The starting design is a helical minibinder of 93 residues, modelled against the Glr3388 protein from Gloeobacterales; the target sequence may be a single domain of that protein. All structures here, and all verdicts on binding, come from computation and not from experiment.

Target sequence: MVTMKRRALAGALAAAVAGWPVTASTGKPQLLEFWASWCGVCRAMEPTMAALKERWGKQVDIRIVDVDEPENAALVRRYKIFGTATFVLLDGRGKEAYRGSGQIPQTVFESEFKKVL

Starting design: DELDVTDEYLRDHLRLIDNFDPERNGMQVIMHAQFTIHIMLRRFRKHGATPDLKRKVRRLYEGLRRLVRRFPNDPDVRDVYDLIEELYRLVNQ

Backbone model:
Amino acid sequence: MVTMKRRALAGALAAAVAGWPVTASTGKPQLLEFWASWCGVCRAMEPTMAALKERWGKQVDIRIVDVDEPENAALVRRYKIFGTATFVLLDGRGKEAYRGSGQIPQTVFESEFKKVL
Amino acid sequence: DELDVTDEYLRDHLRLIDNFDPERNGMQVIMHAQFTIHIMLRRFRKHGATPDLKRKVRRLYEGLRRLVRRFPNDPDVRDVYDLIEELYRLVNQ
Repeated sequence: MVTMKRRALAGALAAAVAGWPVTASTGKPQLLEFWASWCGVCRAMEPTMAALKERWGKQVDIRIVDVDEPENAALVRRYKIFGTATFVLLDGRGKEAYRGSGQIPQTVFESEFKKVL
Repeated sequence: DELDVTDEYLRDHLRLIDNFDPERNGMQVIMHAQFTIHIMLRRFRKHGATPDLKRKVRRLYEGLRRLVRRFPNDPDVRDVYDLIEELYRLVNQ
């Protein structure tokens, strides 16, 4: 056997995190995508993220966190990010409600949004 | 205020590489490897081939070399191996 099969593992790590001073937000949930220009899975997820922003952007603040930007290093460390294409959903109080990585179906995000709206 | 690959992080990552399972954790291991190599490359560009960086690149290179020998025809495994091999050459020029 010489072919590796790639599997998307959605929602593997969920943790509640206290509110974040830099992202101190009230009322509106945030979806953070930890992203980089060299991330192939991130590129594969572009249509899903565009659809989410089109449909939910007024209700959920969808934010790309470029891991190569120095000002984002604290966020990467705070959320213990060990790979790009990691998605963290914060509720309206800034508390971590869900986390997943890889190719996540749009319907999974939509289900999680409904739980925090 | 720059990301760094600590010895603790690298130890944990090498354990993930040695426990690579293409059906269970393969995507996660590949993504972690790409991320780790990128952090190391960025630090190389900024600080050069410090002794600490050379040691860490060598450890990751050896780990990914074991992985590519186990999965020689996996394109994602080959891609990350090609990346670390190039970085290994750069820091040891």

The binder lies against the target mainly through its second helix. Along that helix, Met31 rests on the target's Ala85, His32 meets Phe82, and Phe35 sits among Trp38, Val67, Phe82 and Gly83. Farther on, the binder's His38 hydrogen-bonds to target Trp38 and Asp68, and its Arg42 forms a salt bridge with the same aspartate. Tyr9, on the binder's first helix, also leans on Phe82. At the binder's N-terminus, Asp1 and Leu3 reach a target helix carrying Ala73, Val76 and Arg77. This design is the first baseline, meaning the best so far, from which each variant is made and against which it is judged.

The first variant, M31I/Q34E, changes the second helix, where Met31 touches target Ala85 and Gln34 only grazes target Trp38. The pair is predicted to be harmless but brings no gain, so the baseline stands. Ile31 now lies against target Gly83, while Glu34 stays at the fringe of Trp38. One hydrophobic contact seems to have been traded for another of similar worth.

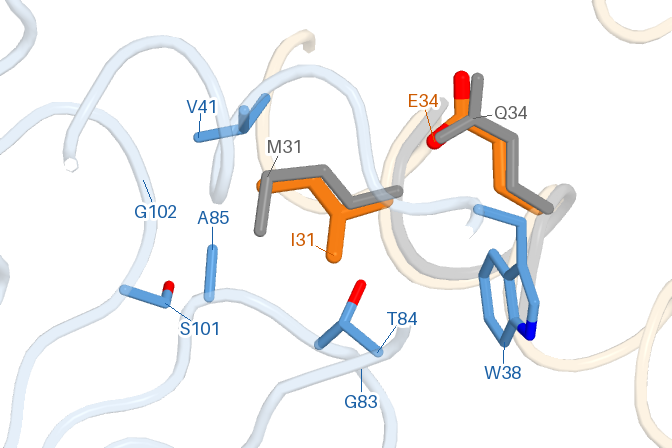
M31I/Q34E near target Trp38, Gly83 and Ala85, with old side chains in gray, new ones in orange and target residues in blue. Throughout, dashed lines are the polar contacts of just the one model drawn; the text counts only contacts that most of the models share.

R24M/F35R replaces a loop arginine that has no lasting target contact, along with the phenylalanine nestled among target Trp38, Val67, Phe82 and Gly83. The variant is a poorer predicted binder and is dropped. It cannot be placed reliably on the target, so its contacts are unknown. Position 35 is the likelier cause, since burying a charge among nonpolar groups is usually costly.

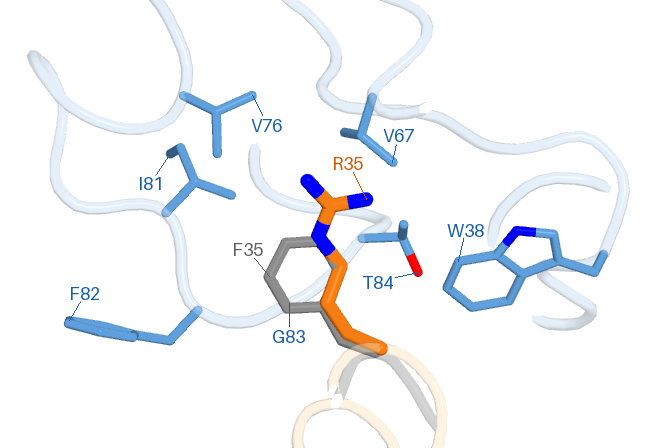
F35R laid onto the baseline's pose, among target Trp38, Val67, Phe82 and Gly83.

H38S/R42K alters both binder residues that hold target Asp68, of which His38 also bonds to and lies against target Trp38. By the model, this variant is less likely to bind, and it is set aside. No dependable arrangement of the complex emerges. Serine may be too short to span the histidine's partners, and lysine keeps arginine's charge but lacks its broad hydrogen-bonding group.

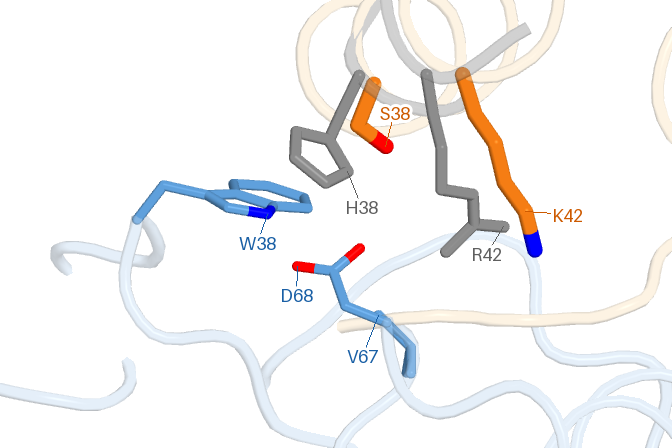
H38S/R42K superimposed on the baseline's pose, beside target Trp38, Val67 and Asp68.

In Q28F/N73M, the original Gln28 on the second helix brushes target Ser101, and the binder's loop residue Asn73 has no regular partner. Together the substitutions are predicted to be harmful, and neither is kept. The binder's placement becomes uncertain. A bulky ring with no polar group may suit the serine's surroundings poorly, though the loop change could also contribute.

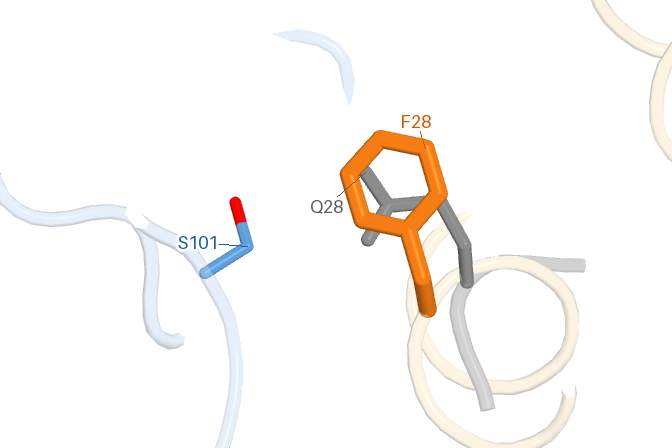
Q28F next to target Ser101.

P22L/F35H/R42N combines a change at a loop proline, free of the target, with changes to Phe35 in its hydrophobic patch and to Arg42, the partner of target Asp68. The result is a poorer predicted binder and is discarded. With no trustworthy pose, the cause can only be inferred. Histidine keeps a ring at position 35, but a smaller and more polar one, so like arginine it may serve this patch badly.

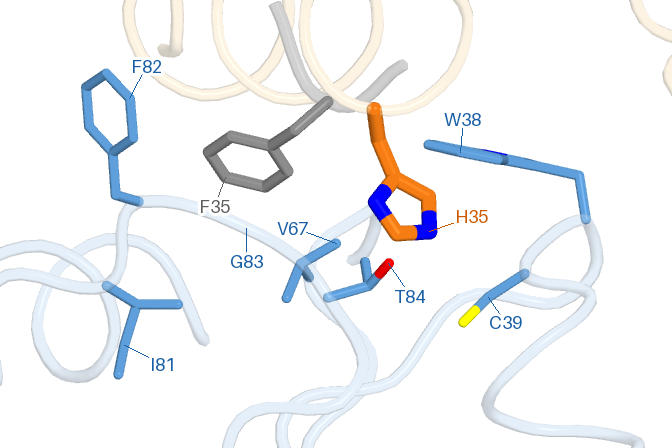
F35H among target Trp38, Val67, Ile81 and Phe82.

N73D/D74N swaps an amide and an acid between neighbouring binder loop positions, neither in steady contact with the target. The model finds the variant about as likely to bind as the baseline, which stays. The new residues do not engage the target either, and the loop's net charge is unchanged, which may be why so little happens.

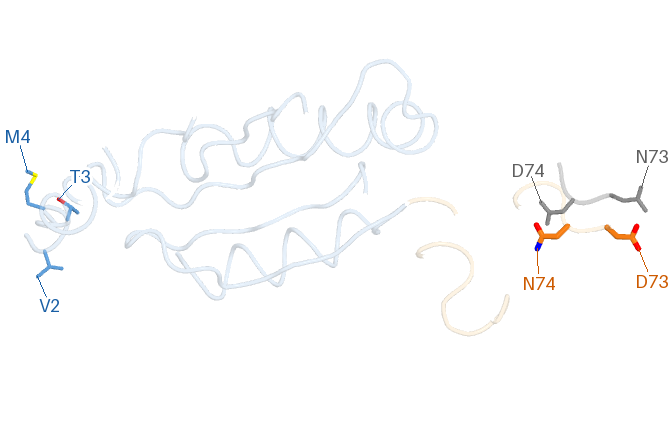
N73D/D74N with target Val2, Thr3 and Met4.

E23L/R42N replaces Glu23, in a binder loop outside the interface, and Arg42, which pairs with target Asp68. The combination is predicted to be harmless, though it does not displace the baseline. Asn42 scarcely reaches the aspartate, Leu23 finds no partner, and binder Asp1 gains a contact with target Ala73. The salt bridge thus appears dispensable here, which points to positions 35 and 38 in the earlier variants that also changed Arg42.

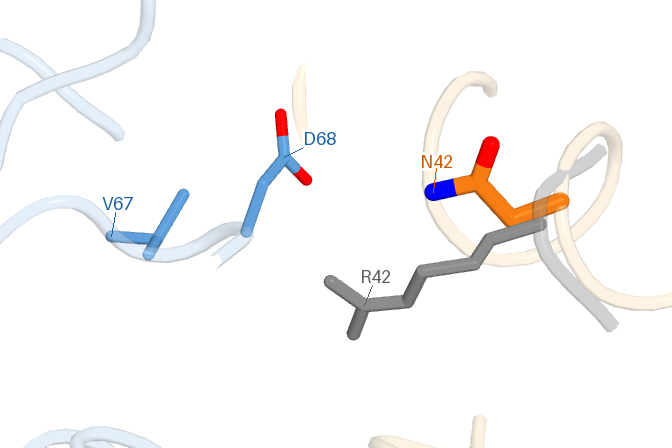
R42N beside target Val67 and Asp68.

L3E/D74K puts an acid in place of the leucine resting on target Ala73 and Val76, and reverses the charge of the binder's noncontacting Asp74. This variant is less likely to bind, by the model, and goes no further. Its position on the target is unresolved. Leu3 plausibly fastens the N-terminal segment to a small nonpolar surface, a job for which a carboxylate is ill suited.

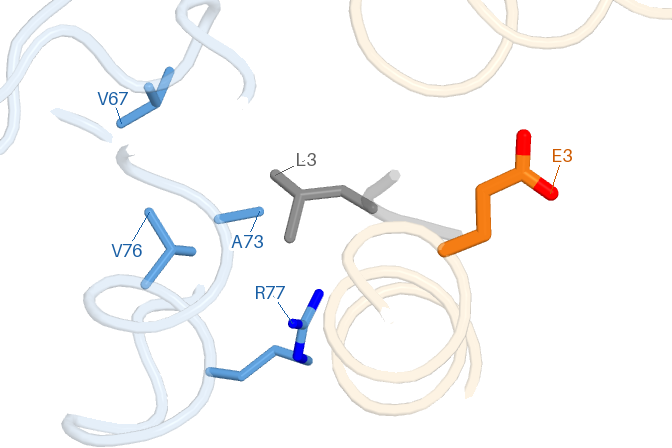
L3E laid onto the baseline's pose, near target Ala73, Val76 and Arg77.

M31R/R42Q revisits the methionine on target Ala85 and the arginine on target Asp68. These substitutions are predicted to be harmful and are not retained. The model settles on no convincing complex. Since variants carrying Ile31 or Asn42 hold level, the simplest reading is that position 31 accepts another hydrophobic side chain more readily than a charged one.

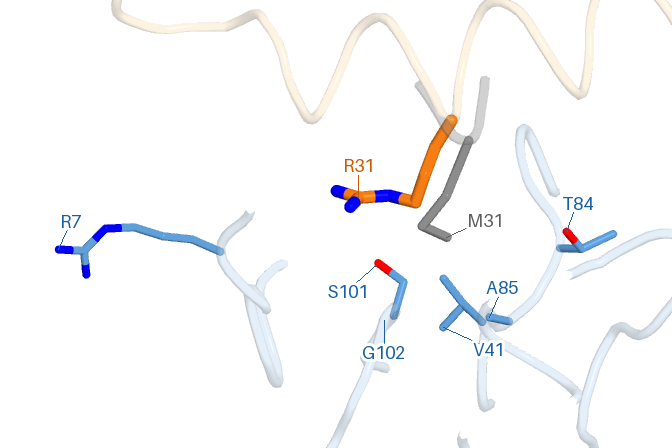
M31R overlaid on the baseline's pose, with target Val41, Thr84 and Ala85.

H38Y/D74A changes the histidine that bonds to target Trp38 and Asp68, and trims the binder's Asp74, which has no target partner. The variant is a poorer predicted binder, leaving the baseline in place. There is no reliable pose to inspect. Tyrosine may be too long where serine was too short, although neither has been tried alone.

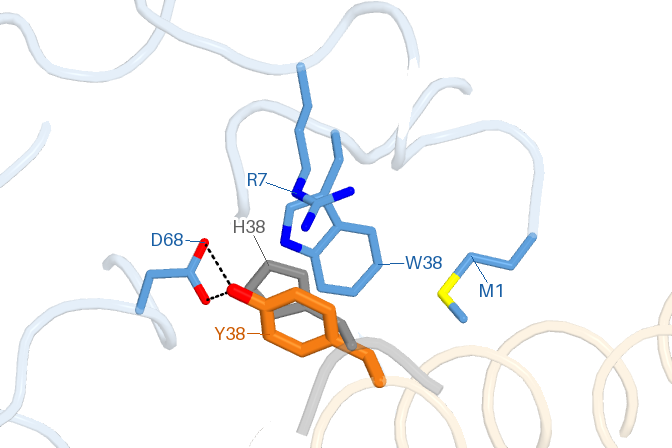
H38Y near target Trp38 and Asp68.

F20Q/E23Q places glutamine at two binder loop positions that make no consistent contact with the target. The variant is an equivalent predicted binder and is not adopted. Both glutamines remain outside the interface, suggesting that this loop has some latitude in its side chains.

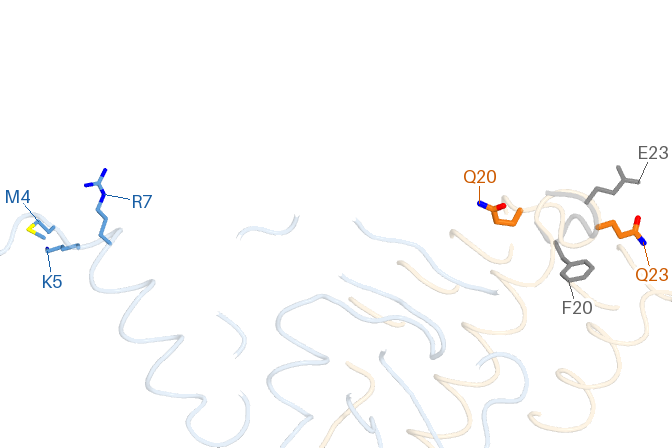
F20Q/E23Q with target Met4, Lys5 and Arg7.

H32R/V68I replaces His32, which lies against target Phe82 and hydrogen-bonds to its backbone, and the binder's Val68, a third-helix residue off the interface. By the model, the variant is more likely to bind, and it becomes the baseline. The binder shifts, with Arg32 still against Phe82 but without the backbone bond. Binder Asp1 picks up target Ala73, and binder His38 lets go of target Asp68. Arginine's long, flat-ended side chain can sit well against an aromatic ring, while Ile68, still off the interface, might adjust the binder's internal packing. Either could account for the gain.

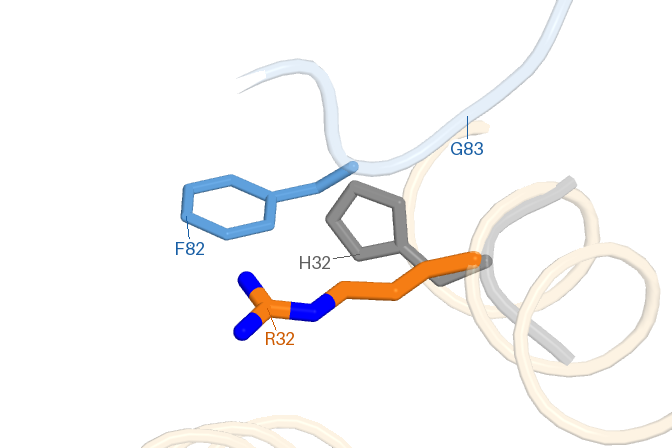
H32R beside target Phe82 and Gly83.

Y9D/Q28Y removes the first-helix tyrosine that leans on target Phe82 and introduces one where Gln28 skims target Ser101. This is a far better predicted binder, and both substitutions are carried forward. Asp9 still touches Phe82, which Tyr28 only grazes. The pose moves again, bringing binder Gln34 against target Trp38 and extending Phe35's contacts to target Ile81. A smaller residue at position 9 may let the second helix settle more fully into the hydrophobic patch, although this variant cannot separate the two substitutions.

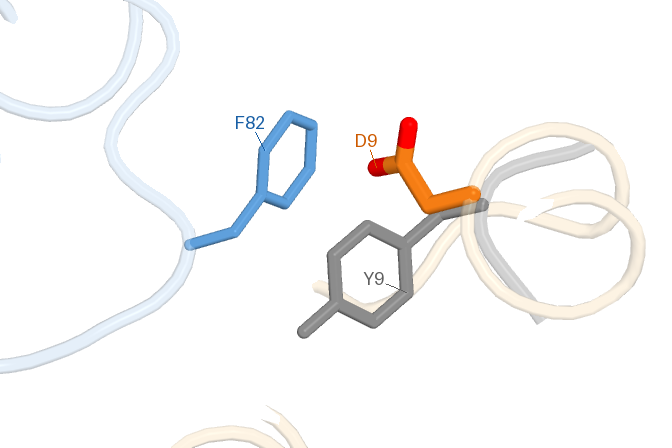
Y9D next to target Phe82.

D9Y/R32H restores the starting residues at two binder positions that both touch target Phe82. The reversal is predicted to be very harmful, so Asp9 and Arg32 stay. Tyr9 and His32 each contact Phe82, and the histidine recovers its backbone hydrogen bond, but binder Asp1 loses target Ala73 and binder Gln34 loses target Trp38. The fit of the whole interface apparently matters more than that bond. Tyr28 is still present, so it is not enough to sustain the previous gain.

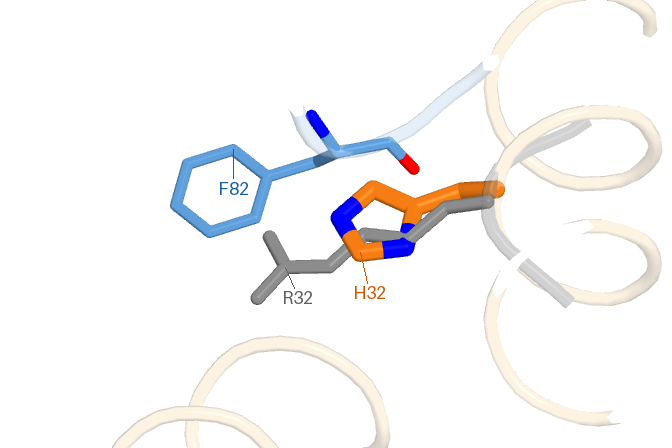
R32H next to target Phe82.

D9E/Y28Q/T36M lengthens the acid touching target Phe82, reverts the tyrosine at the edge of that same residue, and replaces Thr36, a second-helix residue without a target partner. The model makes this variant much less likely to bind, and it is rejected. Glu9 still meets Phe82, Gln28 lightly touches target Ser101, and Met36 makes no stable contact. These small differences do not explain so large a drop.

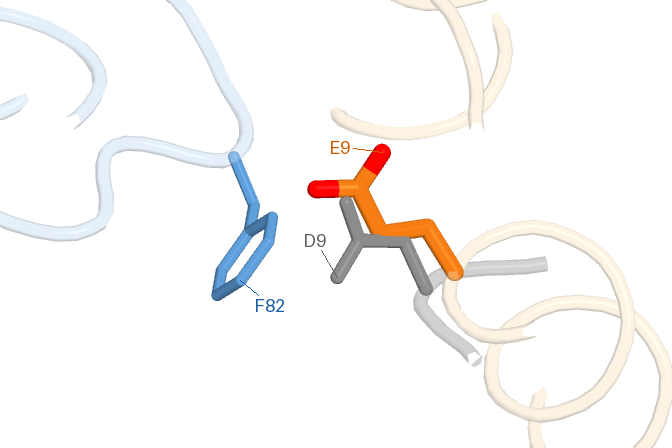
D9E beside target Phe82.

D1M/E2Y/Q34L makes three binder positions more hydrophobic. In the baseline, Asp1 touches target Ala73 and forms a salt bridge with Arg77, Glu2 just reaches that arginine, and Gln34 rests on target Trp38. The variant is a far poorer predicted binder and is not kept. In its shifted pose, Met1 only brushes target Pro70 and Ala73, Leu34 has no steady contact, and binder Met31 leaves target Val41 and Ala85. Tyr2 finds target Pro70 and Phe35 adds target Thr84, but these apparently do not compensate. Losing the terminal charge pair, the glutamine's contact, or both may unseat the binder.

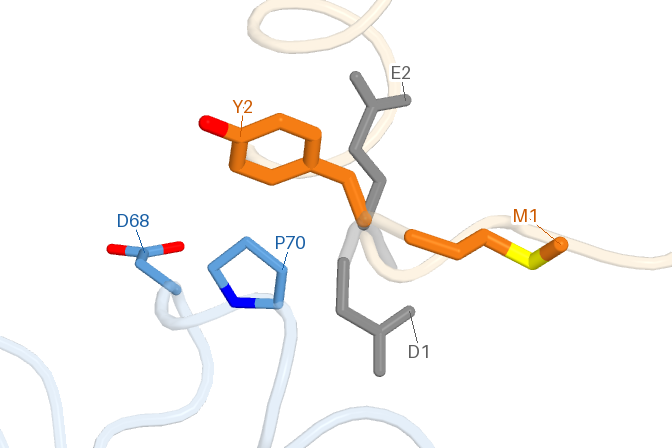
D1M/E2Y near target Asp68 and Pro70, with the old binder laid onto the new pose.

D9E/E86K again extends Asp9, the neighbour of target Phe82, now with a charge reversal at the binder's Glu86, off the interface on the fourth helix. The pair is predicted to be harmful, and the baseline holds. Glu9 keeps the Phe82 contact and Lys86 gains none, but the binder moves and its Asp1 slips off target Ala73. Both variants containing Glu9 fall behind, suggesting that length matters at this position and that negative charge is not sufficient, though each carries other changes.

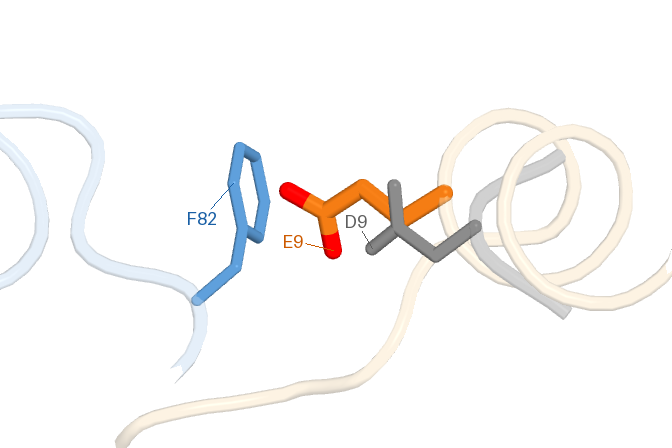
D9E shown with target Phe82.

H13L/R24P/Y28Q changes the binder's His13 in the first helix and Arg24 in the following loop, neither engaged with the target, together with Tyr28 at the margin of target Phe82. The variant is a better predicted binder and takes over as the baseline. Gln28 now hydrogen-bonds to target Ser101, and binder Asp9 no longer lies against Phe82. Leu13 and Pro24 stay off the interface, but might help by firming up the helix and stiffening the loop. Y28Q also appeared in a much poorer variant, without this bond, so any benefit from it probably depends on the surrounding sequence.

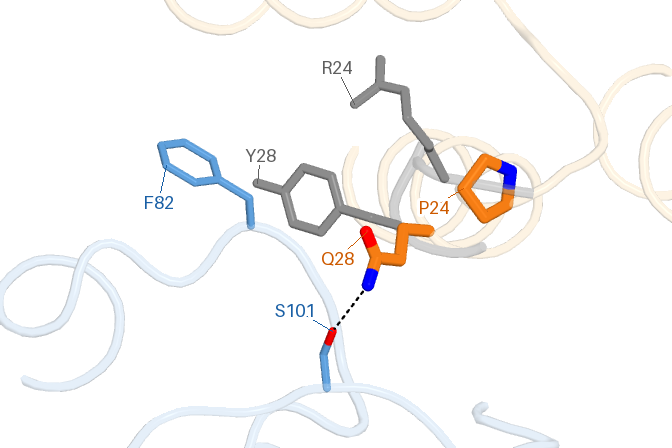
R24P/Y28Q with target Phe82 and Ser101.

This last baseline is the best design overall, a far better predicted binder than the start, with a confidently modelled interface. It carries Y9D/H13L/R24P/H32R/V68I, and position 28 is back to its original glutamine.

Final design: DELDVTDEDLRDLLRLIDNFDPEPNGMQVIMRAQFTIHIMLRRFRKHGATPDLKRKVRRLYEGLRRLIRRFPNDPDVRDVYDLIEELYRLVNQ

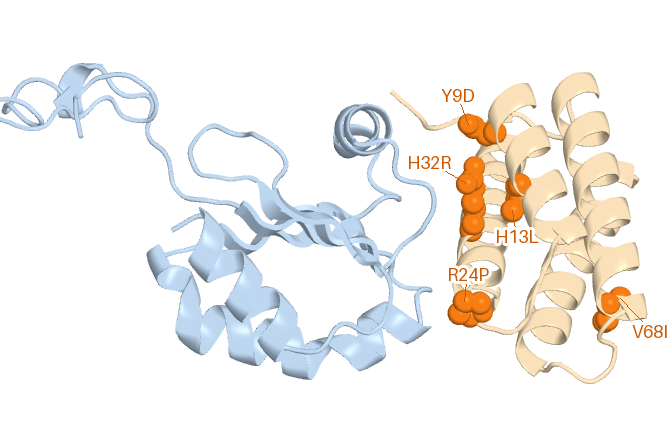
The final complex, with the target in pale blue, the binder in pale orange and the side chains that differ from the start as orange spheres.

For this target, the predictions favor a helix that presents a large nonpolar ring, Phe35, to the patch formed by target Trp38, Val67, Ile81, Phe82 and Gly83. Around it, they favor a hydrophobic residue at binder position 31 near target Val41, and the binder's Gln34 and His38 against target Trp38. Near target Phe82, the preferred combination is arginine at binder position 32 and a short aspartate at position 9, which may serve mainly by leaving room. At the edges, binder Gln28 offers a hydrogen bond to target Ser101, Leu3 covers target Ala73 and Val76, and Asp1 pairs with target Arg77. The salt bridge from binder Arg42 to target Asp68 persists, though one early variant does as well without it.

The predictions disfavor charged or polar replacements at binder positions 3, 31 and 35, serine or tyrosine at 38, longer side chains at 9, and a hydrophobic rewrite of positions 1, 2 and 34. Because every variant combines substitutions, each of these preferences is an inference. Taken together, they favor keeping the hydrophobic centre intact and choosing its neighbours for how well they seat the whole helix, even at the cost of an individual hydrogen bond.